An arginine on one strand of the target, an archaeal ubiquitin-like domain-containing protein, marks the binding site, setting a positive charge beside a nonpolar isoleucine. Neighboring strands and loops complete the surface, which faces a helical minibinder of 91 residues. Every complex described here is a computer model, so the contacts and binding outcomes are predictions rather than measurements.

Target sequence: MKIRIVPAVGGGAPIELEVSPNATIGAIRTKVSAMKKLPPDTTRLTYKGRALKDTETLQSLGVQDGDKLVLITRTVGGYGRGRGIC

Starting binder sequence: SARLKRRLRRIVRRIARIAPHAKEPYEEAILGLDEQPDEALRTAEIISRNILHDFKRAGGSLRLFRRLRRLQREFLRVFRRAVREIRRARQ

Predicted structure:
């Protein structure tokens, strides 16, 4: 199925993915985080306002072909602030 | 908590006059409020920091920056109240 990953704030263009309905949210989030060059622990996905757990699947959530997931990132530009990062 | 959600949406409209791209993200957080109040609050906090940071990076005026920050503080105050009310109703 095709899904769209839409960054909520400052995350650039939407990503379109072709994925299995059995794909886990964790696998999708890891892939999207890598594509956006973000640490995975700074990202979360929501569907119709629900925060998604990594163990859930697109099928178990009832996600349909063409639906969007919203990507929310915890840290915008904070990686380069020089605090706690060598 | 329909009353608090209406107040939250009013504040979002005021924020959107300053930062129009903020509307959809805040509404996403409001949508999560009933089912996942703690996660929705976390989302609202993240979105608030990101929107304020983007406004500053875009060179927005200091006057509007301060107004945006005040509106975000009001939004989060009301949002936290809504979370508390939902927790009590679940007991």
């Amino acid at each position: 199925m095709k899904i769209r990953i839409v960054p909520a704030v400052g995350g650039g263009a939407p990503i379109e993915l072709e994925v299995s309905p059995n794909a886990t949210i964790g696998a999708i989030r890891t892939k999207v985080s890598a594509m956006k060059k973000l640490p995975p622990d700074t990202t979360r996905l929501t569907y119709k306002g629900r925060a998604l757990k990594d163990t859930e699947t697109l099928q178990s959530l009832g996600v349909q072909d063409g639906d969007k997931l919203v990507l929310i990132t915890r840290t915008v530009g904070g990686y380069g602030r020089g605090r706690g990062i060598c | 908590s329909a009353r608090l959600k209406r107040r939250l949406r009013r504040i979002v409209r005021r924020i959107a006059r300053i930062a129009p791209h903020a509307k959809e993200p805040y509404e996403e957080a409001i949508l999560g409020l009933d089912e996942q109040p703690d996660e929705a609050l976390r989302t609202a906090e993240i979105i608030s920091r990101n929107i304020l940071h983007d406004f500053k990076r875009a060179g927005g005026s200091l006057r509007l920056f301060r107004r945006l920050r005040r509106l975000q503080r009001e939004f989060l105050r009301v949002f936290r109240r809504a979370v508390r009310e939902i927790r009590r109703a679940r007991q």

Each variant is made from the reference, meaning the best design so far, and compared with it. The starting binder is the first reference, and all replacements are in the binder.

What happens with aspartate in place of Glu35, threonine in place of Ile46 and glutamine in place of Asp54? Ile46, on helix 3, rests against target Ile72 and Arg74, while the other two only graze the target. The variant is predicted to bind more weakly, and its position on the target is uncertain. Threonine may supply too little nonpolar surface, though its effect cannot be separated from the others.

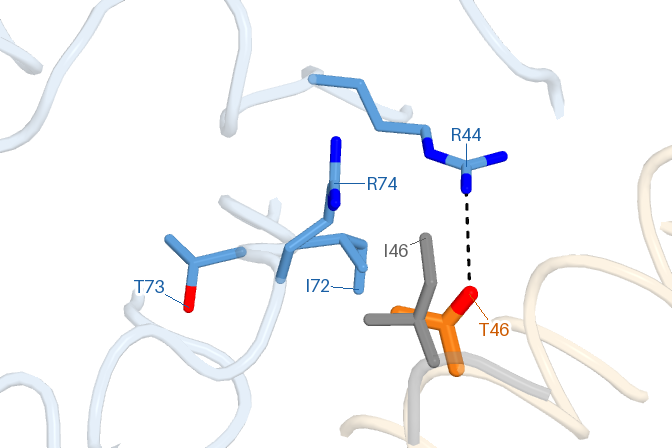
Threonine (orange) in place of binder Ile46 (gray), with target Arg44, Ile72, Thr73 and Arg74 in blue. These views use one predicted model apiece and draw its polar contacts as dashes; a bond that most other predictions lack is treated as absent in the text.

How does glutamine fare in place of Thr43, a helix 3 residue that hydrogen-bonds to target Arg44 and touches Ile72? It makes a far poorer predicted binder. No reliable complex emerges, but a longer polar side chain plausibly fits badly beside the target's isoleucine.

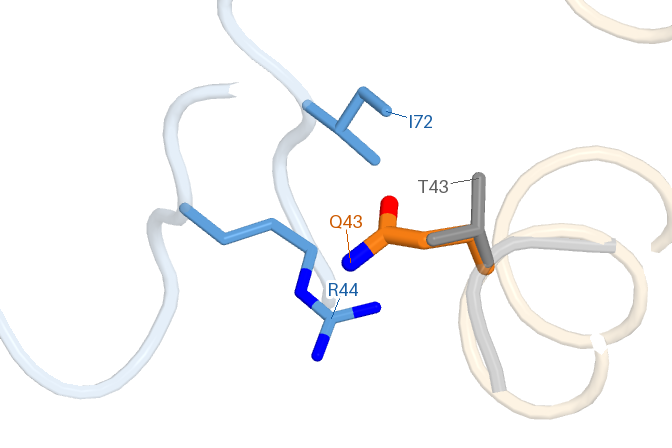
Glutamine in place of Thr43, overlaid on the reference's pose, with target Arg44 and Ile72.

On helix 2, Glu28 hydrogen-bonds to target Thr46 and the Gly49 backbone, and lies against Gly49 and Val70. What does tyrosine do in its place? This replacement is predicted to diminish binding sharply, leaving no dependable pose. A bulky ring probably cannot reproduce the carboxylate's hydrogen bonds in the same space.

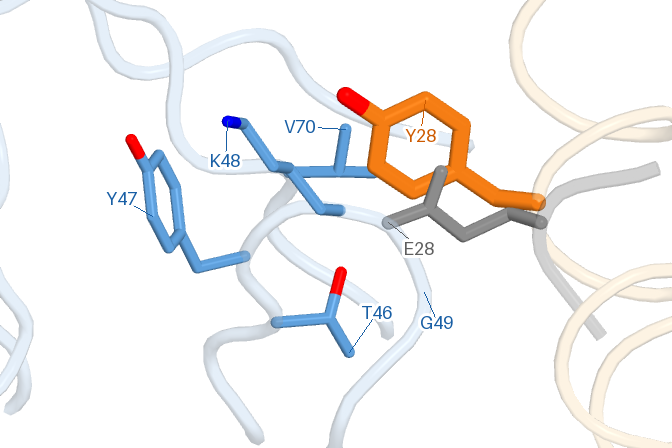
Tyrosine in place of Glu28, with target Thr46, Gly49 and Val70.

What follows from leucine in place of Pro25, leucine in place of Gly32 and methionine in place of Asn50? Pro25 meets target Ala8 and Val9, Gly32 skims target Gly49, and Asn50 touches target Val9 while hydrogen-bonding to the Thr73 backbone. Together they are predicted to diminish binding greatly, and the new contacts are uncertain. A lost hydrogen bond or crowding where glycine sat could contribute, but no single replacement can be blamed.

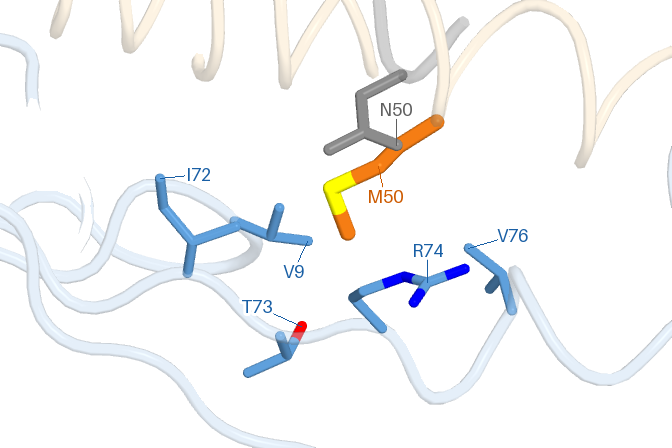
Methionine in place of Asn50, with target Val9, Ile72, Thr73 and Arg74.

Gln36, in a binder loop, lies along target Arg50 and Ala51 and hydrogen-bonds to the Ala51 backbone. How does isoleucine in its place compare? The variant is predicted to bind much more weakly. Its pose is unresolved, but the likely cost is that hydrogen bond, which a hydrocarbon side chain cannot make.

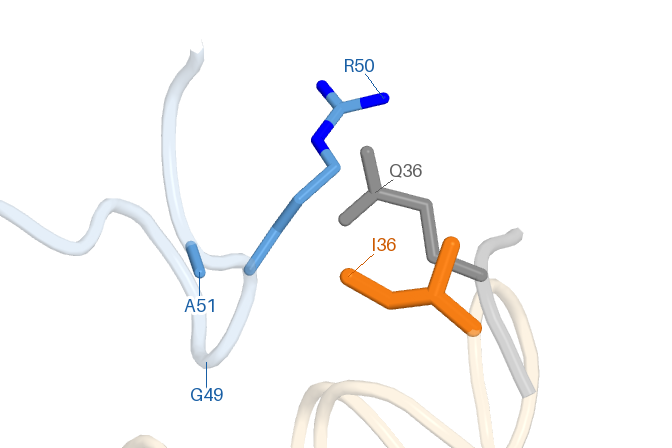
Isoleucine in place of Gln36, with target Gly49, Arg50 and Ala51.

What about isoleucine in place of Pro25, the helix 2 residue against target Ala8 and Val9? Predicted binding is about the same. Isoleucine keeps only the Ala8 contact. Elsewhere, binder Asp54 gains a hydrogen bond to the target's Gly10 backbone, while binder Arg42 and Ile51 lose touch with target Arg44 and Val9, respectively. These shifts may cancel out, and the reference keeps proline.

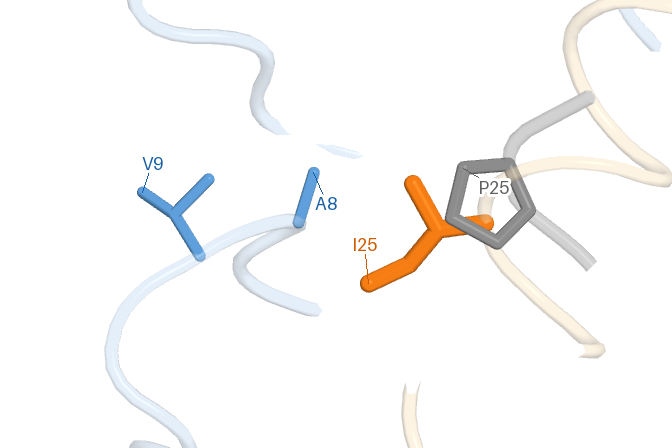
Isoleucine in place of Pro25, with target Ala8 and Val9.

Leu31, on helix 2, leans on target Lys48. What is the effect of glutamate in its place? The result is a poorer predicted binder, with no well-defined pose. Although glutamate could in principle pair with lysine, the nonpolar stem of that lysine may be what matters here.

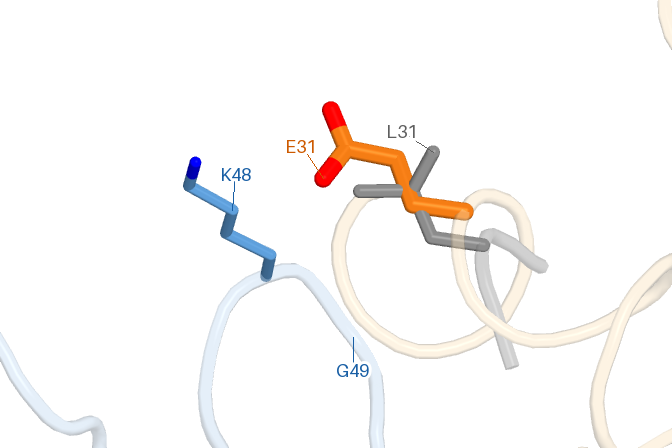
Glutamate in place of Leu31, with target Lys48 and Gly49.

How does the binder respond to tryptophan in place of Thr43, the residue touching target Arg44 and Ile72? It is predicted to bind far more weakly and cannot be placed reliably. The double ring is probably too large for this spot.

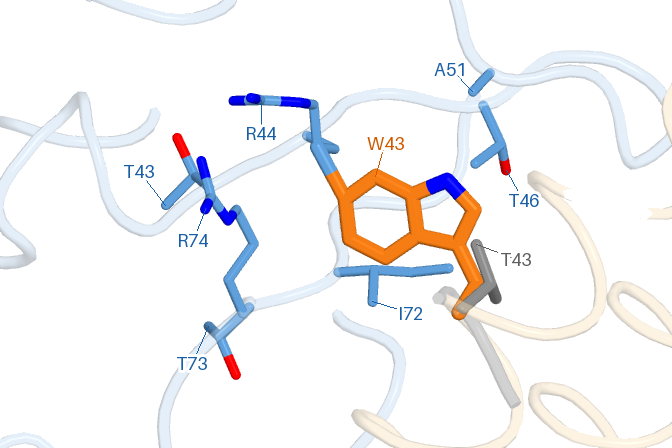
Tryptophan in place of binder Thr43, with target Arg44, Thr46, Ala51 and Ile72.

And what of isoleucine in place of Thr43, with the same Arg44 hydrogen bond and Ile72 contact at stake? This replacement is predicted to boost binding, and the variant becomes the reference. Ile43 nestles against both target residues without the hydrogen bond, while binder Arg42 loses its contact with Arg44. Isoleucine branches as threonine does, so, taken with glutamine and tryptophan, it suggests a preference for a compact nonpolar side chain.

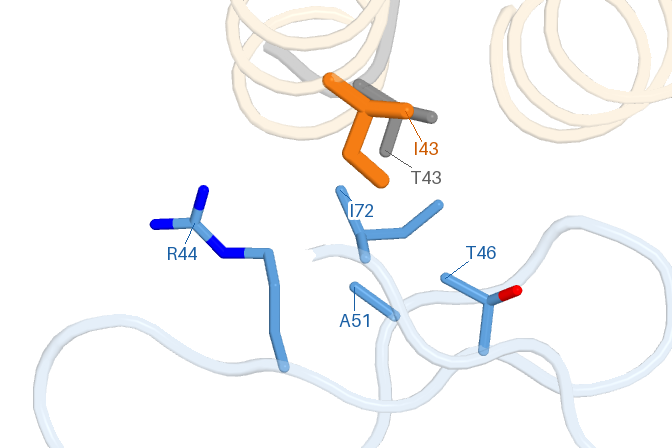
Isoleucine in place of Thr43, with target Arg44, Thr46, Ala51 and Ile72.

Ile51, on helix 3, sits against target Val9. What does histidine in its place bring? The variant is a much poorer predicted binder, without a trustworthy pose. A polar ring is presumably a bad match for valine's methyl groups.

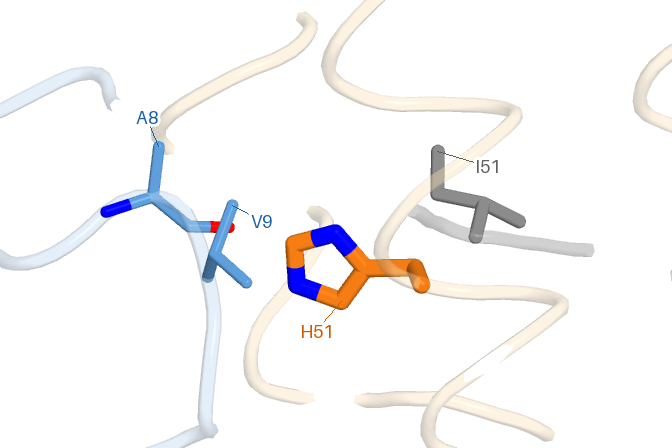
Histidine in place of Ile51, with target Ala8 and Val9.

What results from alanine in place of Leu31, the partner of target Lys48? It is predicted to diminish binding severely, and the arrangement of the complex is unclear. Alanine is probably too short to reach the lysine. Alongside the glutamate result, this suggests that both size and nonpolar character count.

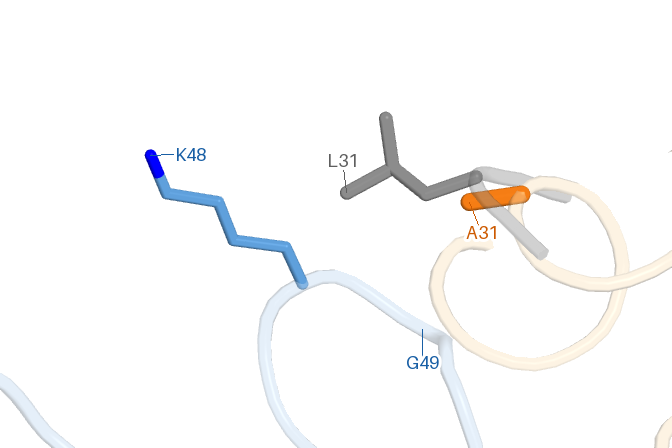
Alanine in place of Leu31, with target Lys48 and Gly49.

Glu45, on helix 3, has no lasting contact with the target. How does arginine perform in its place? The variant is predicted to bind more tightly and becomes the reference, carrying Ile43 with it. Arg45 makes no consistent contact either, so the contacts do not explain the gain.

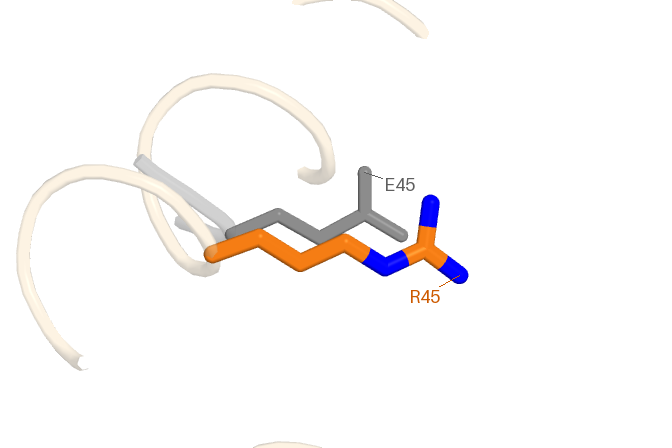
Arginine in place of Glu45, with no target residue near enough to draw.

What changes with lysine in place of Arg57, another helix 3 residue without a regular partner on the target? The replacement is predicted to diminish binding. Lysine keeps the charge and likewise finds no partner, leaving the loss unexplained.

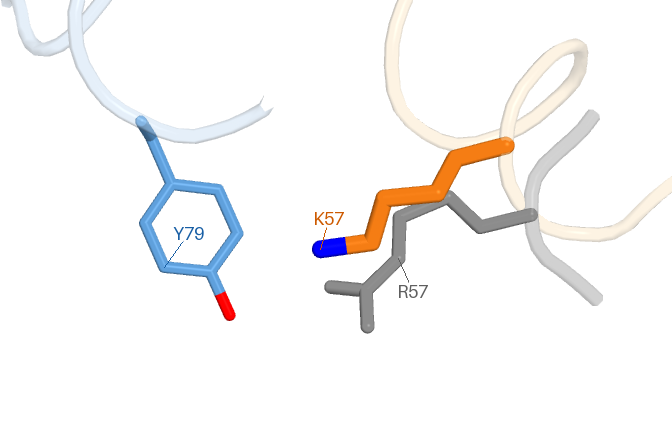
Lysine in place of Arg57, with target Tyr79.

Glu39, on helix 3, forms a salt bridge with target Arg44 and touches Ala51. Where does valine in its place leave the design? It is predicted to bind much more weakly, and no convincing pose is found. Leaving the target's arginine without this acidic partner is a plausible cause, as is valine's short, branched shape.

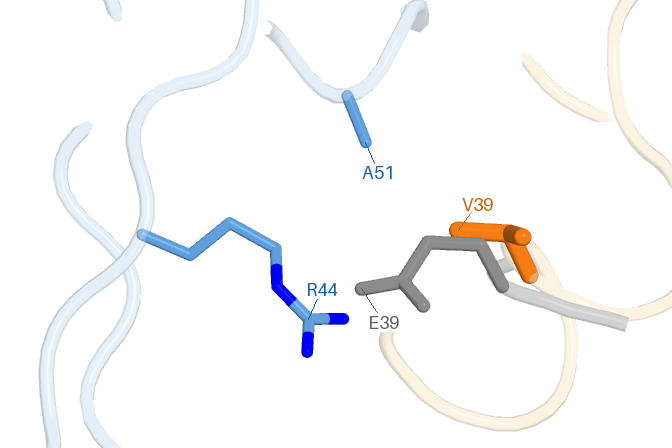
Valine in place of Glu39, with target Arg44 and Ala51.

What comes of asparagine in place of His21, which just brushes target Ala8 from helix 2? This is a better predicted binder, so Asn21 joins Ile43 and Arg45 in the reference. Asparagine lightly touches target Ala8 and Val9. The smaller side chain may sit more easily by that loop, but such faint contacts explain little.

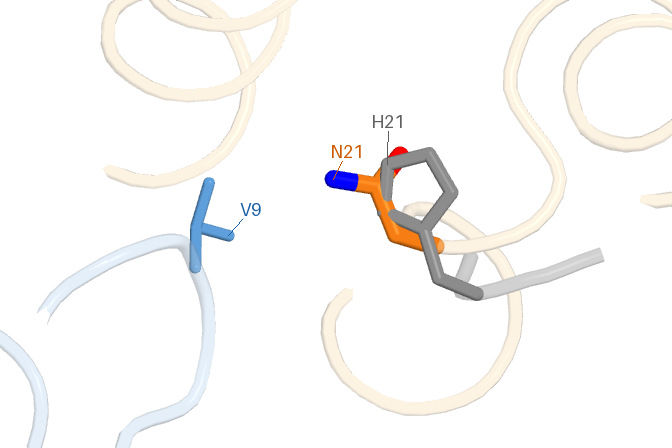
Asparagine in place of His21, with target Val9.

How do asparagine in place of Glu39, aspartate in place of Ile46 and glutamate in place of Phe65 act together? Glu39 pairs with target Arg44 and touches Ala51, Ile46 meets target Ile72 and Arg74, and Phe65, on helix 4, has no stable target contact. The combination is predicted to bind more weakly.

The binder shifts, with Asn39 only grazing Ala51 and Asp46 taking over the Arg44 salt bridge while touching Ile72. Binder Glu24 gains contact with target Val6 and a salt bridge to Lys68, and binder Glu28 hydrogen-bonds to the target's Tyr47 backbone. However, binder Pro25 and Ile51 part from Val9, and Ile43 from Ile72. The new polar links seem not to repay the lost nonpolar contact, though each replacement's share is unknown.

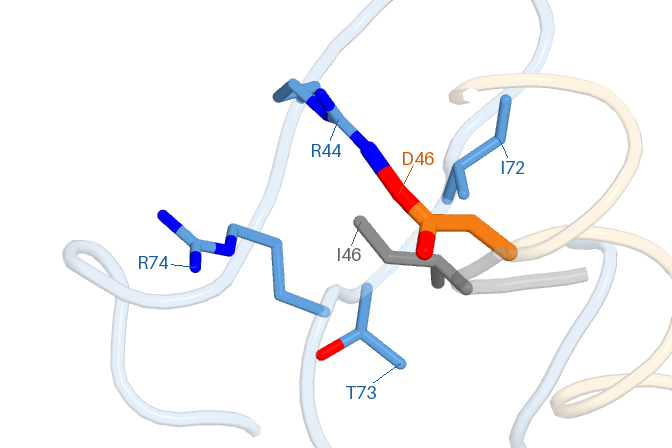
Aspartate in place of Ile46, with target Arg44, Ile72, Thr73 and Arg74.

What is the outcome of glutamine in place of Arg49, valine in place of His53 and alanine in place of Glu85? Arg49, on helix 3, skims target Thr75 and Gly78, while the other two lack persistent target contacts. The set is predicted to boost binding, and all three are kept. Gln49 only brushes Thr75, Val53 and Ala85 form no steady contacts, and binder Asp54 now settles against target Val9. That added contact may help, but no one replacement can be credited.

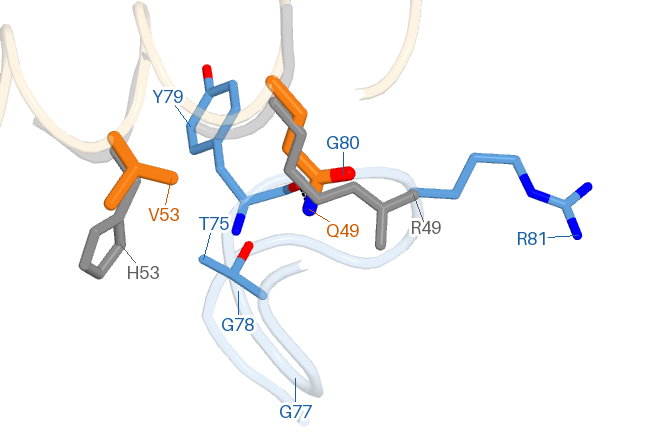
Glutamine in place of Arg49 and valine in place of His53, with target Thr75 and Gly77 through Arg81.

This last variant is the best overall and is predicted to bind far more tightly than the start. It carries Asn21, Ile43, Arg45, Gln49, Val53 and Ala85, and its interface is modeled with confidence.

Final binder sequence: SARLKRRLRRIVRRIARIAPNAKEPYEEAILGLDEQPDEALRIARIISQNILVDFKRAGGSLRLFRRLRRLQREFLRVFRRAVRAIRRARQ

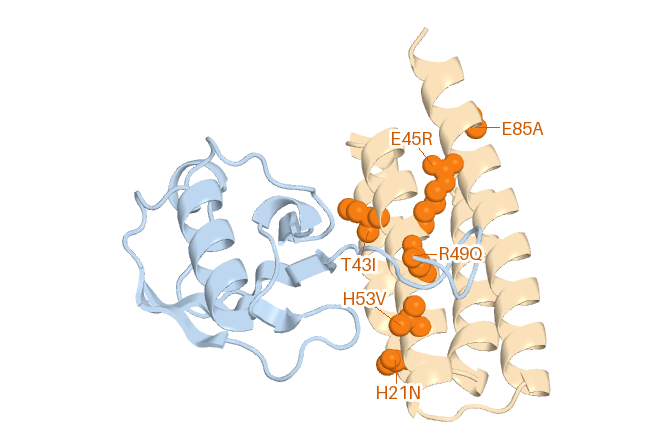
The whole final complex, with the target pale blue, the binder pale orange and side chains that differ from the start as orange spheres.

For this target, the predictions favor medium-sized nonpolar side chains at the main contacts: binder Ile43 against target Arg44 and Ile72, Leu31 against target Lys48, and Ile51 against target Val9. Binder Ile46, against target Ile72 and Arg74, fits the pattern, although it is varied only alongside other positions. Beside target Ala8, binder position 25 accepts proline or isoleucine.

They also favor polar side chains that reach the target's backbone: binder Glu28 to Gly49, with a further bond to Thr46, Gln36 to Ala51 and, less certainly, Asn50 to Thr73. Glutamate is preferred over valine at binder position 39, even though the final model shows its Ala51 contact without the Arg44 salt bridge. Asn21, Arg45 and Arg57 in the binder are favored for reasons the contacts leave open, as are Gln49, Val53 and Ala85 as a group. The changes to avoid, on these predictions, are long polar or very bulky residues at binder position 43, small or acidic ones at 31, a polar ring at 51, and hydrophobic replacements for Glu28, Gln36 or Glu39.